A tryptophan stands out in the binding site of the Panacea domain-containing protein from Fangia hongkongensis. It shares a largely helical surface with phenylalanines, valines, isoleucines and a scattering of polar and charged residues.

Target sequence: MYKAIDIAKWFIMKANDNGVKITKMKVLKLCYIAQGFHLSVFQEALFSDSIQAWKYGPVINMLYEQLSHYKKNPIKQNDPVIINAKGILESDNDTIEVLESVWNTFKDHSAFTLSDWSHRQGAAWDKAYNVENGKNILAYEISHDLIMEEFDDIIISPKRSREKRPGIQ

Starting minibinder, 84 residues: MSEEELIEEAQKELRKLREKRREMKRRGEKGEDFEEATKIVIRSLIFLAFADLKKEDGENLTEEQRKKAEELLRRMREFLRRME

Backbone model:
């Protein structure tokens, strides 16, 4: 199990190898998305860092703090925070497949677009923040089960999932 | 086939493939077929999430994106047929 900074390193280096600038907010959203797909496909977390329900969506709080000095500026791959991260094992083909697929699919979307999607009605954030009352609890953690459910629900029609999901009604 | 029908068919086949992959995992399969199933599941699930994002933004798939959806659907059906 990786740290979120290891996953972030992969995306930052991928962006730089393609001549693309990448911001802290974009990296945070790509890492959230990668975690969700990994949970859905493998029933295992990709990284161990907790994800919190903030006002404006899910946030990997440790990664947010580790990259706090960038604000809105592009992340530099030669930053000691990035260089010193262990990164992804080259032999971990399943993780690489997830990260490559996430990158190729979402690389051209703004951090704003990904953020809006991440706190859509019925997403893990929405359930934690609004249904579980996480909005009134400092640093409220979004469970892996809620995140896995969010990404599992993609293959279920919203109408079908509401009509056919045993144990949720 | 409309875009909506294409996405619904892809969702249906992905649910079948995901269940098939889970059965293979329970039997302890670890060969090339299991690895292929894993790759197809990853790619298809991530593409369908992208399609969901486009729908939330009120956008249709481009011709290129639609061709990718059709390719993924064919790959899922071909894999499932071979594993019967």
């Amino acid at each position: 199990m990786y740290k979120a900074i290891d996953i972030a390193k992969w995306f930052i280096m991928k962006a730089n190898d393609n001549g693309v600038k990448i911001t802290k907010m974009k990296v945070l959203k790509l890492c959230y998305i990668a975690q969700g797909f990994h949970l859905s496909v493998f029933q295992e977390a990709l990284f161990s860092d907790s994800i919190q329900a903030w006002k404006y969506g899910p946030v990997i709080n440790m990664l947010y703090e580790q990259l706090s000095h960038y604000k809105k500026n592009p992340i530099k791959q030669n930053d000691p925070v990035i260089i010193n991260a262990k990164g992804i094992l080259e032999s971990d083909n399943d993780t690489i497949e997830v990260l490559e697929s996430v990158w190729n699919t979402f690389k051209d979307h703004s951090a704003f677009t990904l953020s809006d999607w991440s706190h859509r009605q019925g997403a893990a954030w929405d359930k934690a923040y609004n249904v579980e009352n996480g909005k009134n609890i400092l640093a409220y953690e979004i469970s892996h089960d809620l995140i896995m459910e969010e990404f599992d629900d993609i293959i279920i029609s919203p109408k079908r999932s509401r009509e056919k999901r045993p144990g949720i009604q | 086939m409309s875009e909506e029908e294409l996405i619904e068919e892809a969702q249906k086949e992905l649910r079948k493939l995901r269940e098939k992959r889970r059965e293979m995992k329970r039997r302890g399969e670890k060969g090339e077929d299991f690895e292929e199933a894993t790759k197809i599941v990853i790619r298809s699930l991530i593409f369908l999430a992208f399609a969901d994002l486009k729908k939330e933004d009120g956008e249709n798939l481009t011709e290129e994106q639609r061709k990718k959806a059709e390719e993924l659907l064919r790959r899922m059906r071909e894999f499932l047929r071979r594993m019967e």

That tryptophan is the target's Trp117, and it faces helix 2 of the binder, while helix 1 meets the target around Ile155 and Ser40. All structures and outcomes here are computed, with no measured affinities behind them. Each variant is built on the current lead, initially the starting design.

## Position 3

Problem: What follows from E3N, which removes a negative charge early in binder helix 1?

Solution: Predicted binding is essentially unchanged. Neither glutamate nor asparagine keeps a contact with the target here, and the change is set aside.

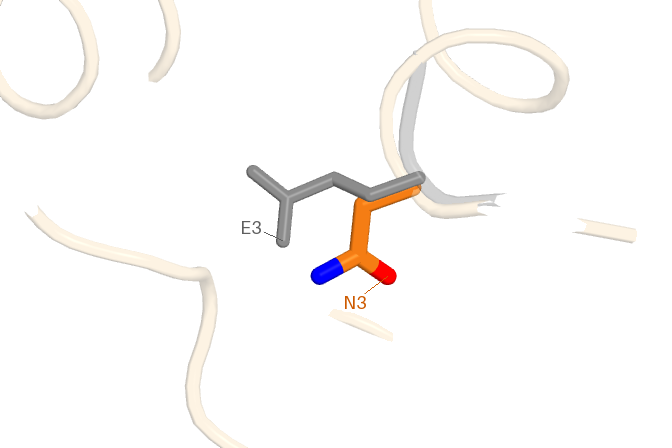
E3N has no target residue near enough to draw; close-ups show old side chains in gray, new ones in orange and target residues in blue. In every panel, a dashed line is a polar contact in that particular model; the discussion ignores those that don't recur across predictions.

## Position 18

Problem: How does R18Y, an aromatic ring for a charge in helix 1, fare?

Solution: Predicted affinity is about the same. Arginine hydrogen-bonds to target Ser40, pairs with Asp152 and rests against Ile155. Tyrosine keeps the Ser40 backbone bond and the Ile155 contact, and a new bond to target Gln43 may offset the lost salt bridge. The current lead retains arginine.

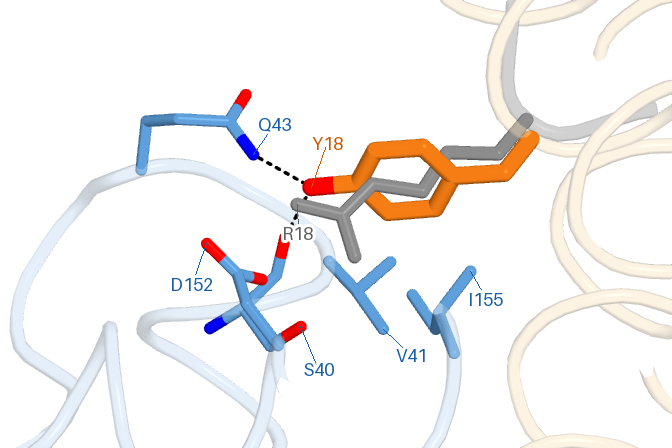
R18Y with target Ser40, Gln43, Asp152 and Ile155.

## Position 21

Problem: What happens when R21P puts proline into helix 1?

Solution: Predicted binding is weaker. Arginine's hydrogen bond to the backbone of target Val41 disappears, although binder Arg22 gains one to target Gln43. Proline lacks a backbone NH and may also unsettle the helix. The change is dropped.

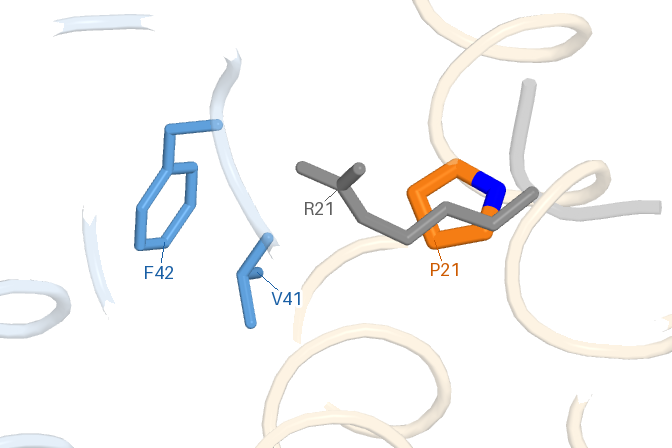
R21P with target Val41 and Phe42.

## Position 53

Problem: L53F enlarges a hydrophobic side chain in helix 2. What is the effect?

Solution: Predicted affinity holds roughly steady. Both side chains touch target His109, Thr113 and Trp117, but phenylalanine exchanges Phe106 for Leu114. This looks like an even trade of nonpolar contacts, and leucine stays.

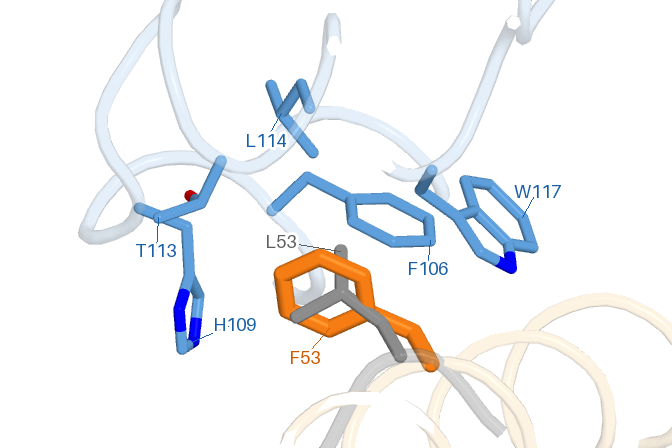
L53F with target Phe106, His109, Thr113, Leu114 and Trp117.

## Position 48

Problem: What comes of shortening a helix 2 side chain with L48V?

Solution: Predicted binding is much as before. Leucine and valine both only graze target Ile154 and Ile155, so there is probably little packing at stake. The change is not kept.

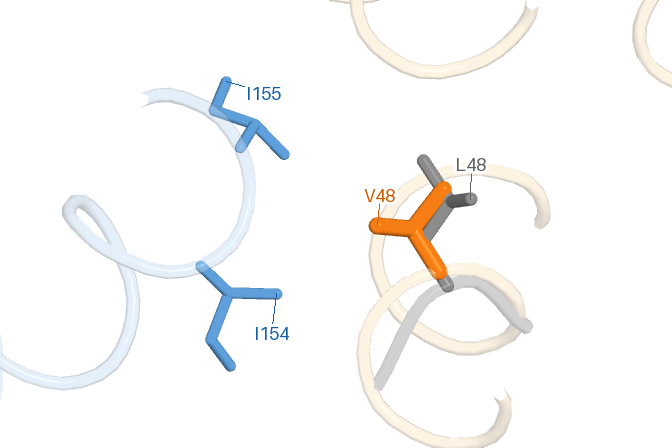
L48V with target Ile154 and Ile155.

## Positions 11 and 42

Problem: Q11E and I42K add a charge to each helix. How does the pair fare?

Solution: Predicted affinity is far lower, and the variant cannot be reliably placed on the target. In the current lead, which stands, Gln11 bonds to the backbone of target Ile154, and Ile42 nestles among target Val41, Phe42, Glu97 and Val98. Burying lysine in that mostly nonpolar patch could be costly, but the effects of the two changes cannot be separated.

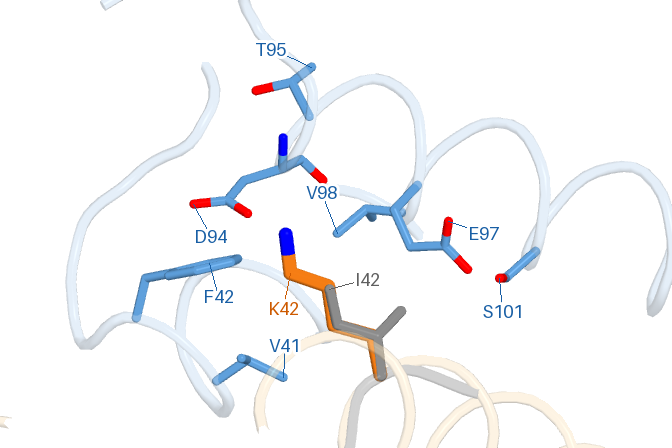
I42K, laid onto the earlier design's pose, with target Val41, Phe42, Glu97 and Val98.

## Position 45

Problem: What does L45Y, bringing a ring and a hydroxyl to helix 2, do?

Solution: It is predicted to diminish binding. Leucine lies against target Phe37 and Ile154. Tyrosine keeps Phe37, reaches Val41, Phe151 and Ile155, and hydrogen-bonds to Ser40 and Asp152. However, binder Arg21 and Ile42 both lose their hold on target Val41, suggesting that the ring makes room at its neighbours' expense. Leucine remains.

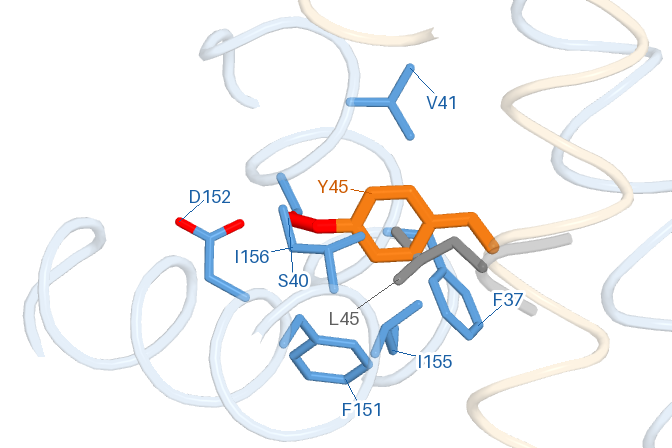
L45Y with target Phe37, Ser40, Val41, Phe151, Asp152 and Ile155.

## Position 38

Problem: How does the design respond to T38E, a new acid in helix 2?

Solution: Predicted binding is sharply reduced, with no dependable bound arrangement. Threonine sits against target Phe42. A carboxylate plausibly suits that ring poorly and may be repelled by nearby target Asp94. The change is discarded.

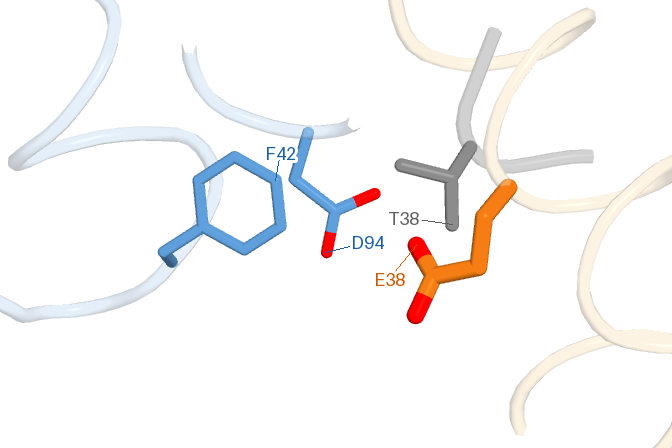
T38E with target Phe42 and Asp94.

## Positions 42 and 53

Problem: I42Y enlarges one helix 2 side chain while L53V shrinks another. What is the net result?

Solution: Predicted binding is much weaker. Tyrosine gains a hydrogen bond to target Glu97 and contact with Ser101, but loses Phe42. Valine keeps target Trp117 while giving up Phe106, His109 and Thr113. Lost packing at either position could be responsible, and neither change is kept.

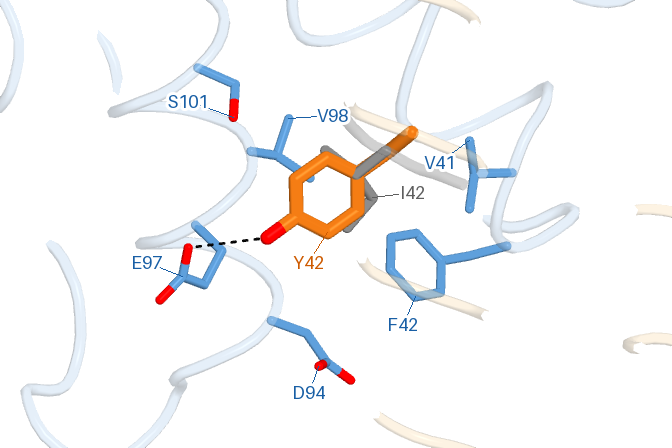
I42Y with target Val41, Phe42, Glu97, Val98 and Ser101.

## Position 15

Problem: R15K swaps one positive side chain for another in helix 1. What follows?

Solution: Predicted affinity hardly moves. Arginine touches target Ile155 and bonds to its backbone, whereas lysine makes no lasting contact. The contacts do not explain why that loss is tolerated. Arginine stays.

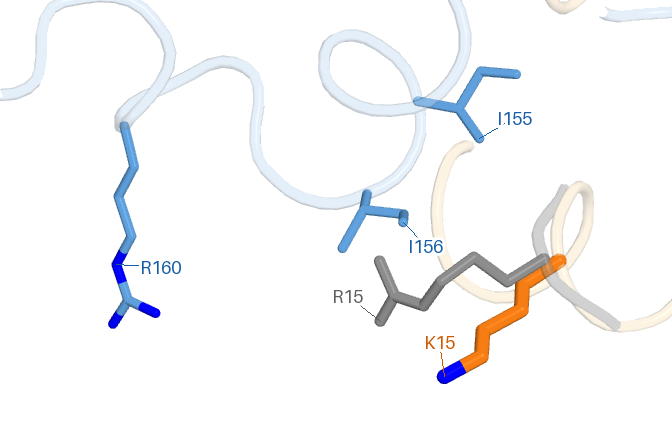
R15K with target Ile155, Ile156 and Arg160.

## Position 25

Problem: What if K25L makes a helix 1 position hydrophobic?

Solution: Predicted binding stays about level. Lysine merely brushes target Phe42, and leucine finds no stable partner, so the position appears peripheral. The current lead keeps lysine.

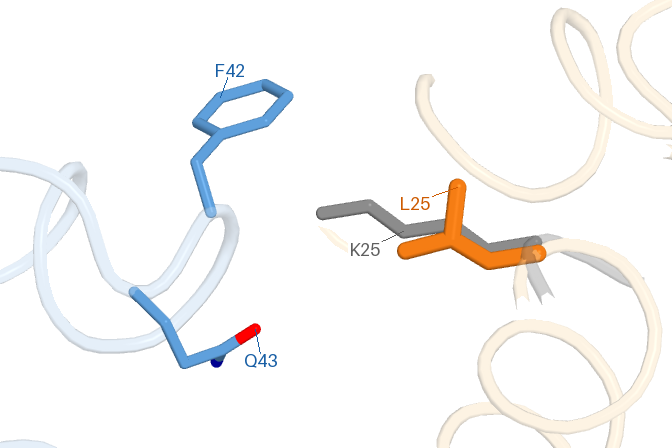
K25L with target Phe42 and Gln43.

## Positions 11 and 49

Problem: Q11G removes a side chain from helix 1, and A49V enlarges one in helix 2. How do they fare together?

Solution: The pair is predicted to diminish binding greatly. Glycine loses the bond to the backbone of target Ile154. Like alanine, valine touches target Trp117 and Ile154, but it trades Phe37 for Phe106 and Phe151. New contacts elsewhere, including binder Ile7 with target Pro158, suggest a shifted fit. Crowding by valine, the lost bond or a looser helix 1 could each contribute. Both changes are dropped.

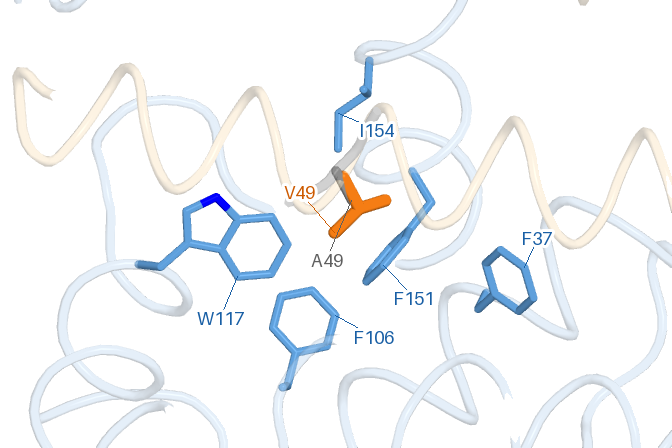
A49V with target Phe37, Phe106, Trp117, Phe151 and Ile154.

## Position 43

Problem: What does R43H, a compact ring for a long charged side chain in helix 2, do?

Solution: It is predicted to boost binding. Arginine forms a salt bridge with target Glu97, while histidine both hydrogen-bonds to that glutamate and lies against it. A snug contact from a less flexible side chain may be worth more here than the charge pair. This variant becomes the current lead.

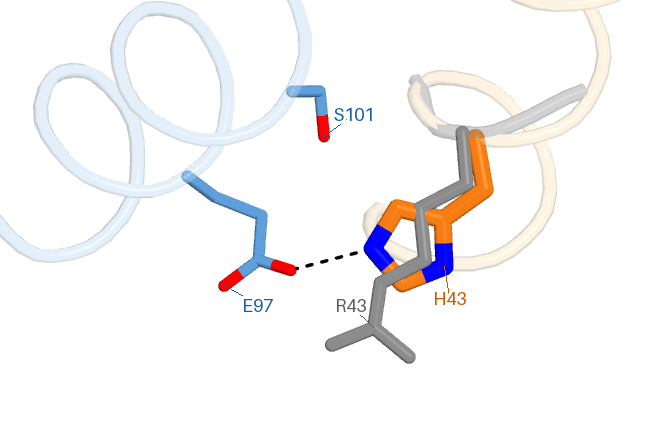
R43H with target Glu97 and Ser101.

## Positions 46 and 49

Problem: I46V and A49G each trim a carbon from helix 2. What is the result?

Solution: Predicted affinity is higher. Valine keeps isoleucine's contacts with target Phe37, Ser101, Val102 and Thr105 and adds Phe106, while glycine only skims alanine's former partners. Binder Glu56 now meets target Trp117, although binder Arg18 loses its bond to the target's Ser40 backbone and binder Leu53 leaves target His109. Less bulk may let the helix settle against the aromatic surface, though neither change can be credited alone. Both join R43H in the current lead.

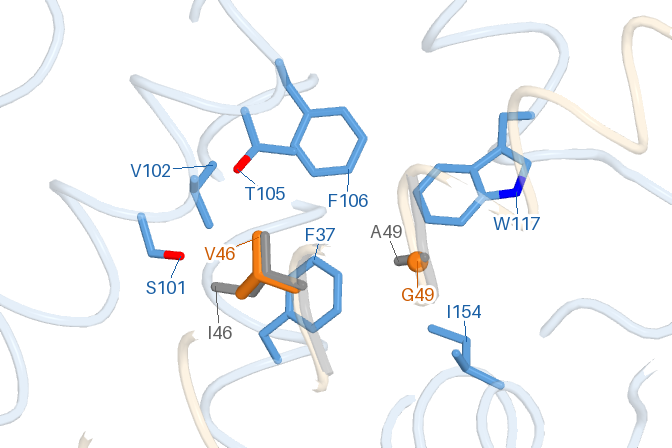
I46V and A49G with target Phe37, Ser101, Val102, Thr105, Phe106, Trp117 and Ile154.

## Position 57

Problem: How does D57E, which lengthens an acid in helix 2, compare?

Solution: Predicted binding is effectively unchanged. Either acid scarcely reaches target Thr113. Binder Leu53 regains target His109 as binder Val46 loses target Phe106, shifts that may cancel. Aspartate is retained.

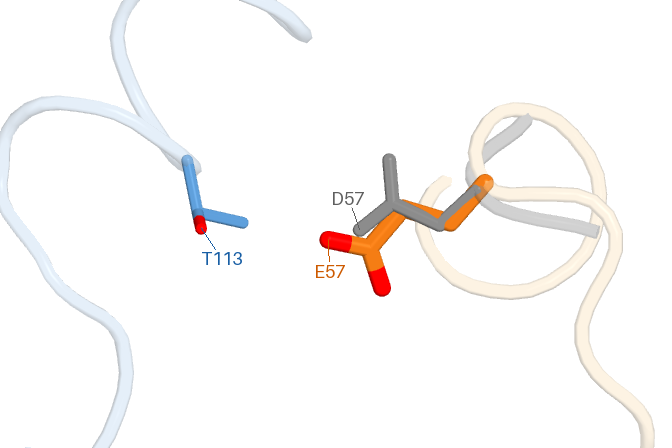
D57E with target Thr113.

## Positions 46 and 56

Problem: In helix 2, V46F adds a ring and E56K reverses a charge. What happens?

Solution: Predicted affinity is much lower. Phenylalanine exchanges target Thr105 for Val98, while lysine loses target Trp117 and remains against Arg120. Binder Arg18 and Leu53 recover their earlier contacts, but binder His43 and Phe50 lose packing against target Glu97 and Phe106, respectively. The ring may wedge the helix outward, the lysine may be repelled by target Arg120, or both. Neither change is adopted.

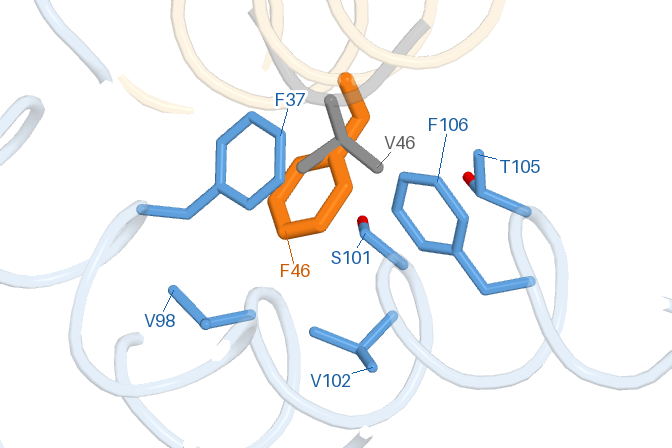
V46F with target Phe37, Val98, Ser101, Val102, Thr105 and Phe106.

## What the target wants

The best design overall carries R43H, I46V and A49G, and its predicted binding is far stronger than that of the starting design, with a confidently modelled interface.

Final sequence: MSEEELIEEAQKELRKLREKRREMKRRGEKGEDFEEATKIVIHSLVFLGFADLKKEDGENLTEEQRKKAEELLRRMREFLRRME

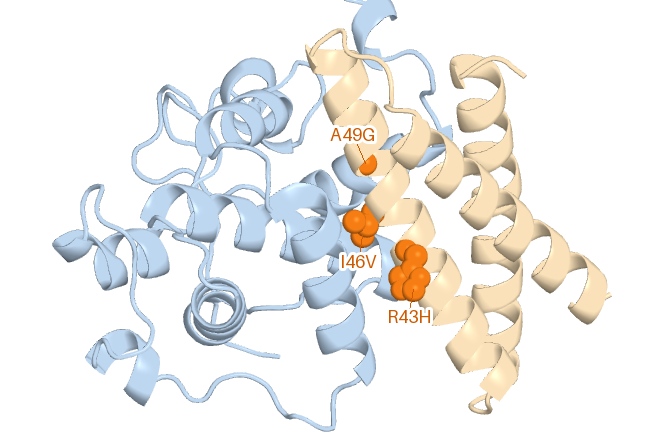
The final complex, with the target in pale blue, the binder in pale orange and side chains that differ from the start as orange spheres.

The predictions favor a closely fitting, mostly nonpolar face on binder helix 2. Binder Thr38 and Ile42 cover target Phe42, binder Leu45 and Val46 meet target Phe37, and binder Phe50 and Leu53 meet target Phe106. Valine at binder position 46 and glycine at 49 are favored as a pair, while position 53 accepts leucine or phenylalanine.

Polar contacts frame this face. Histidine is preferred to arginine at binder position 43, opposite target Glu97, and binder Asp52 engages target Trp117 and Arg120. From helix 1, Gln11, Arg15 and Arg21 bond to the target's backbone, though position 15 tolerates lysine, just as nearby position 18 tolerates tyrosine.

The predictions disfavor proline at binder position 21, glutamate at 38 and tyrosine at 45. With less certainty, because these changes come in pairs, they also argue against charge or a ring at 42, extra bulk at 46 or 49, valine at 53, lysine at 56, and glutamate or glycine at 11. Overall, they favor side chains that fit the target's aromatic surface without disturbing their neighbours' contacts.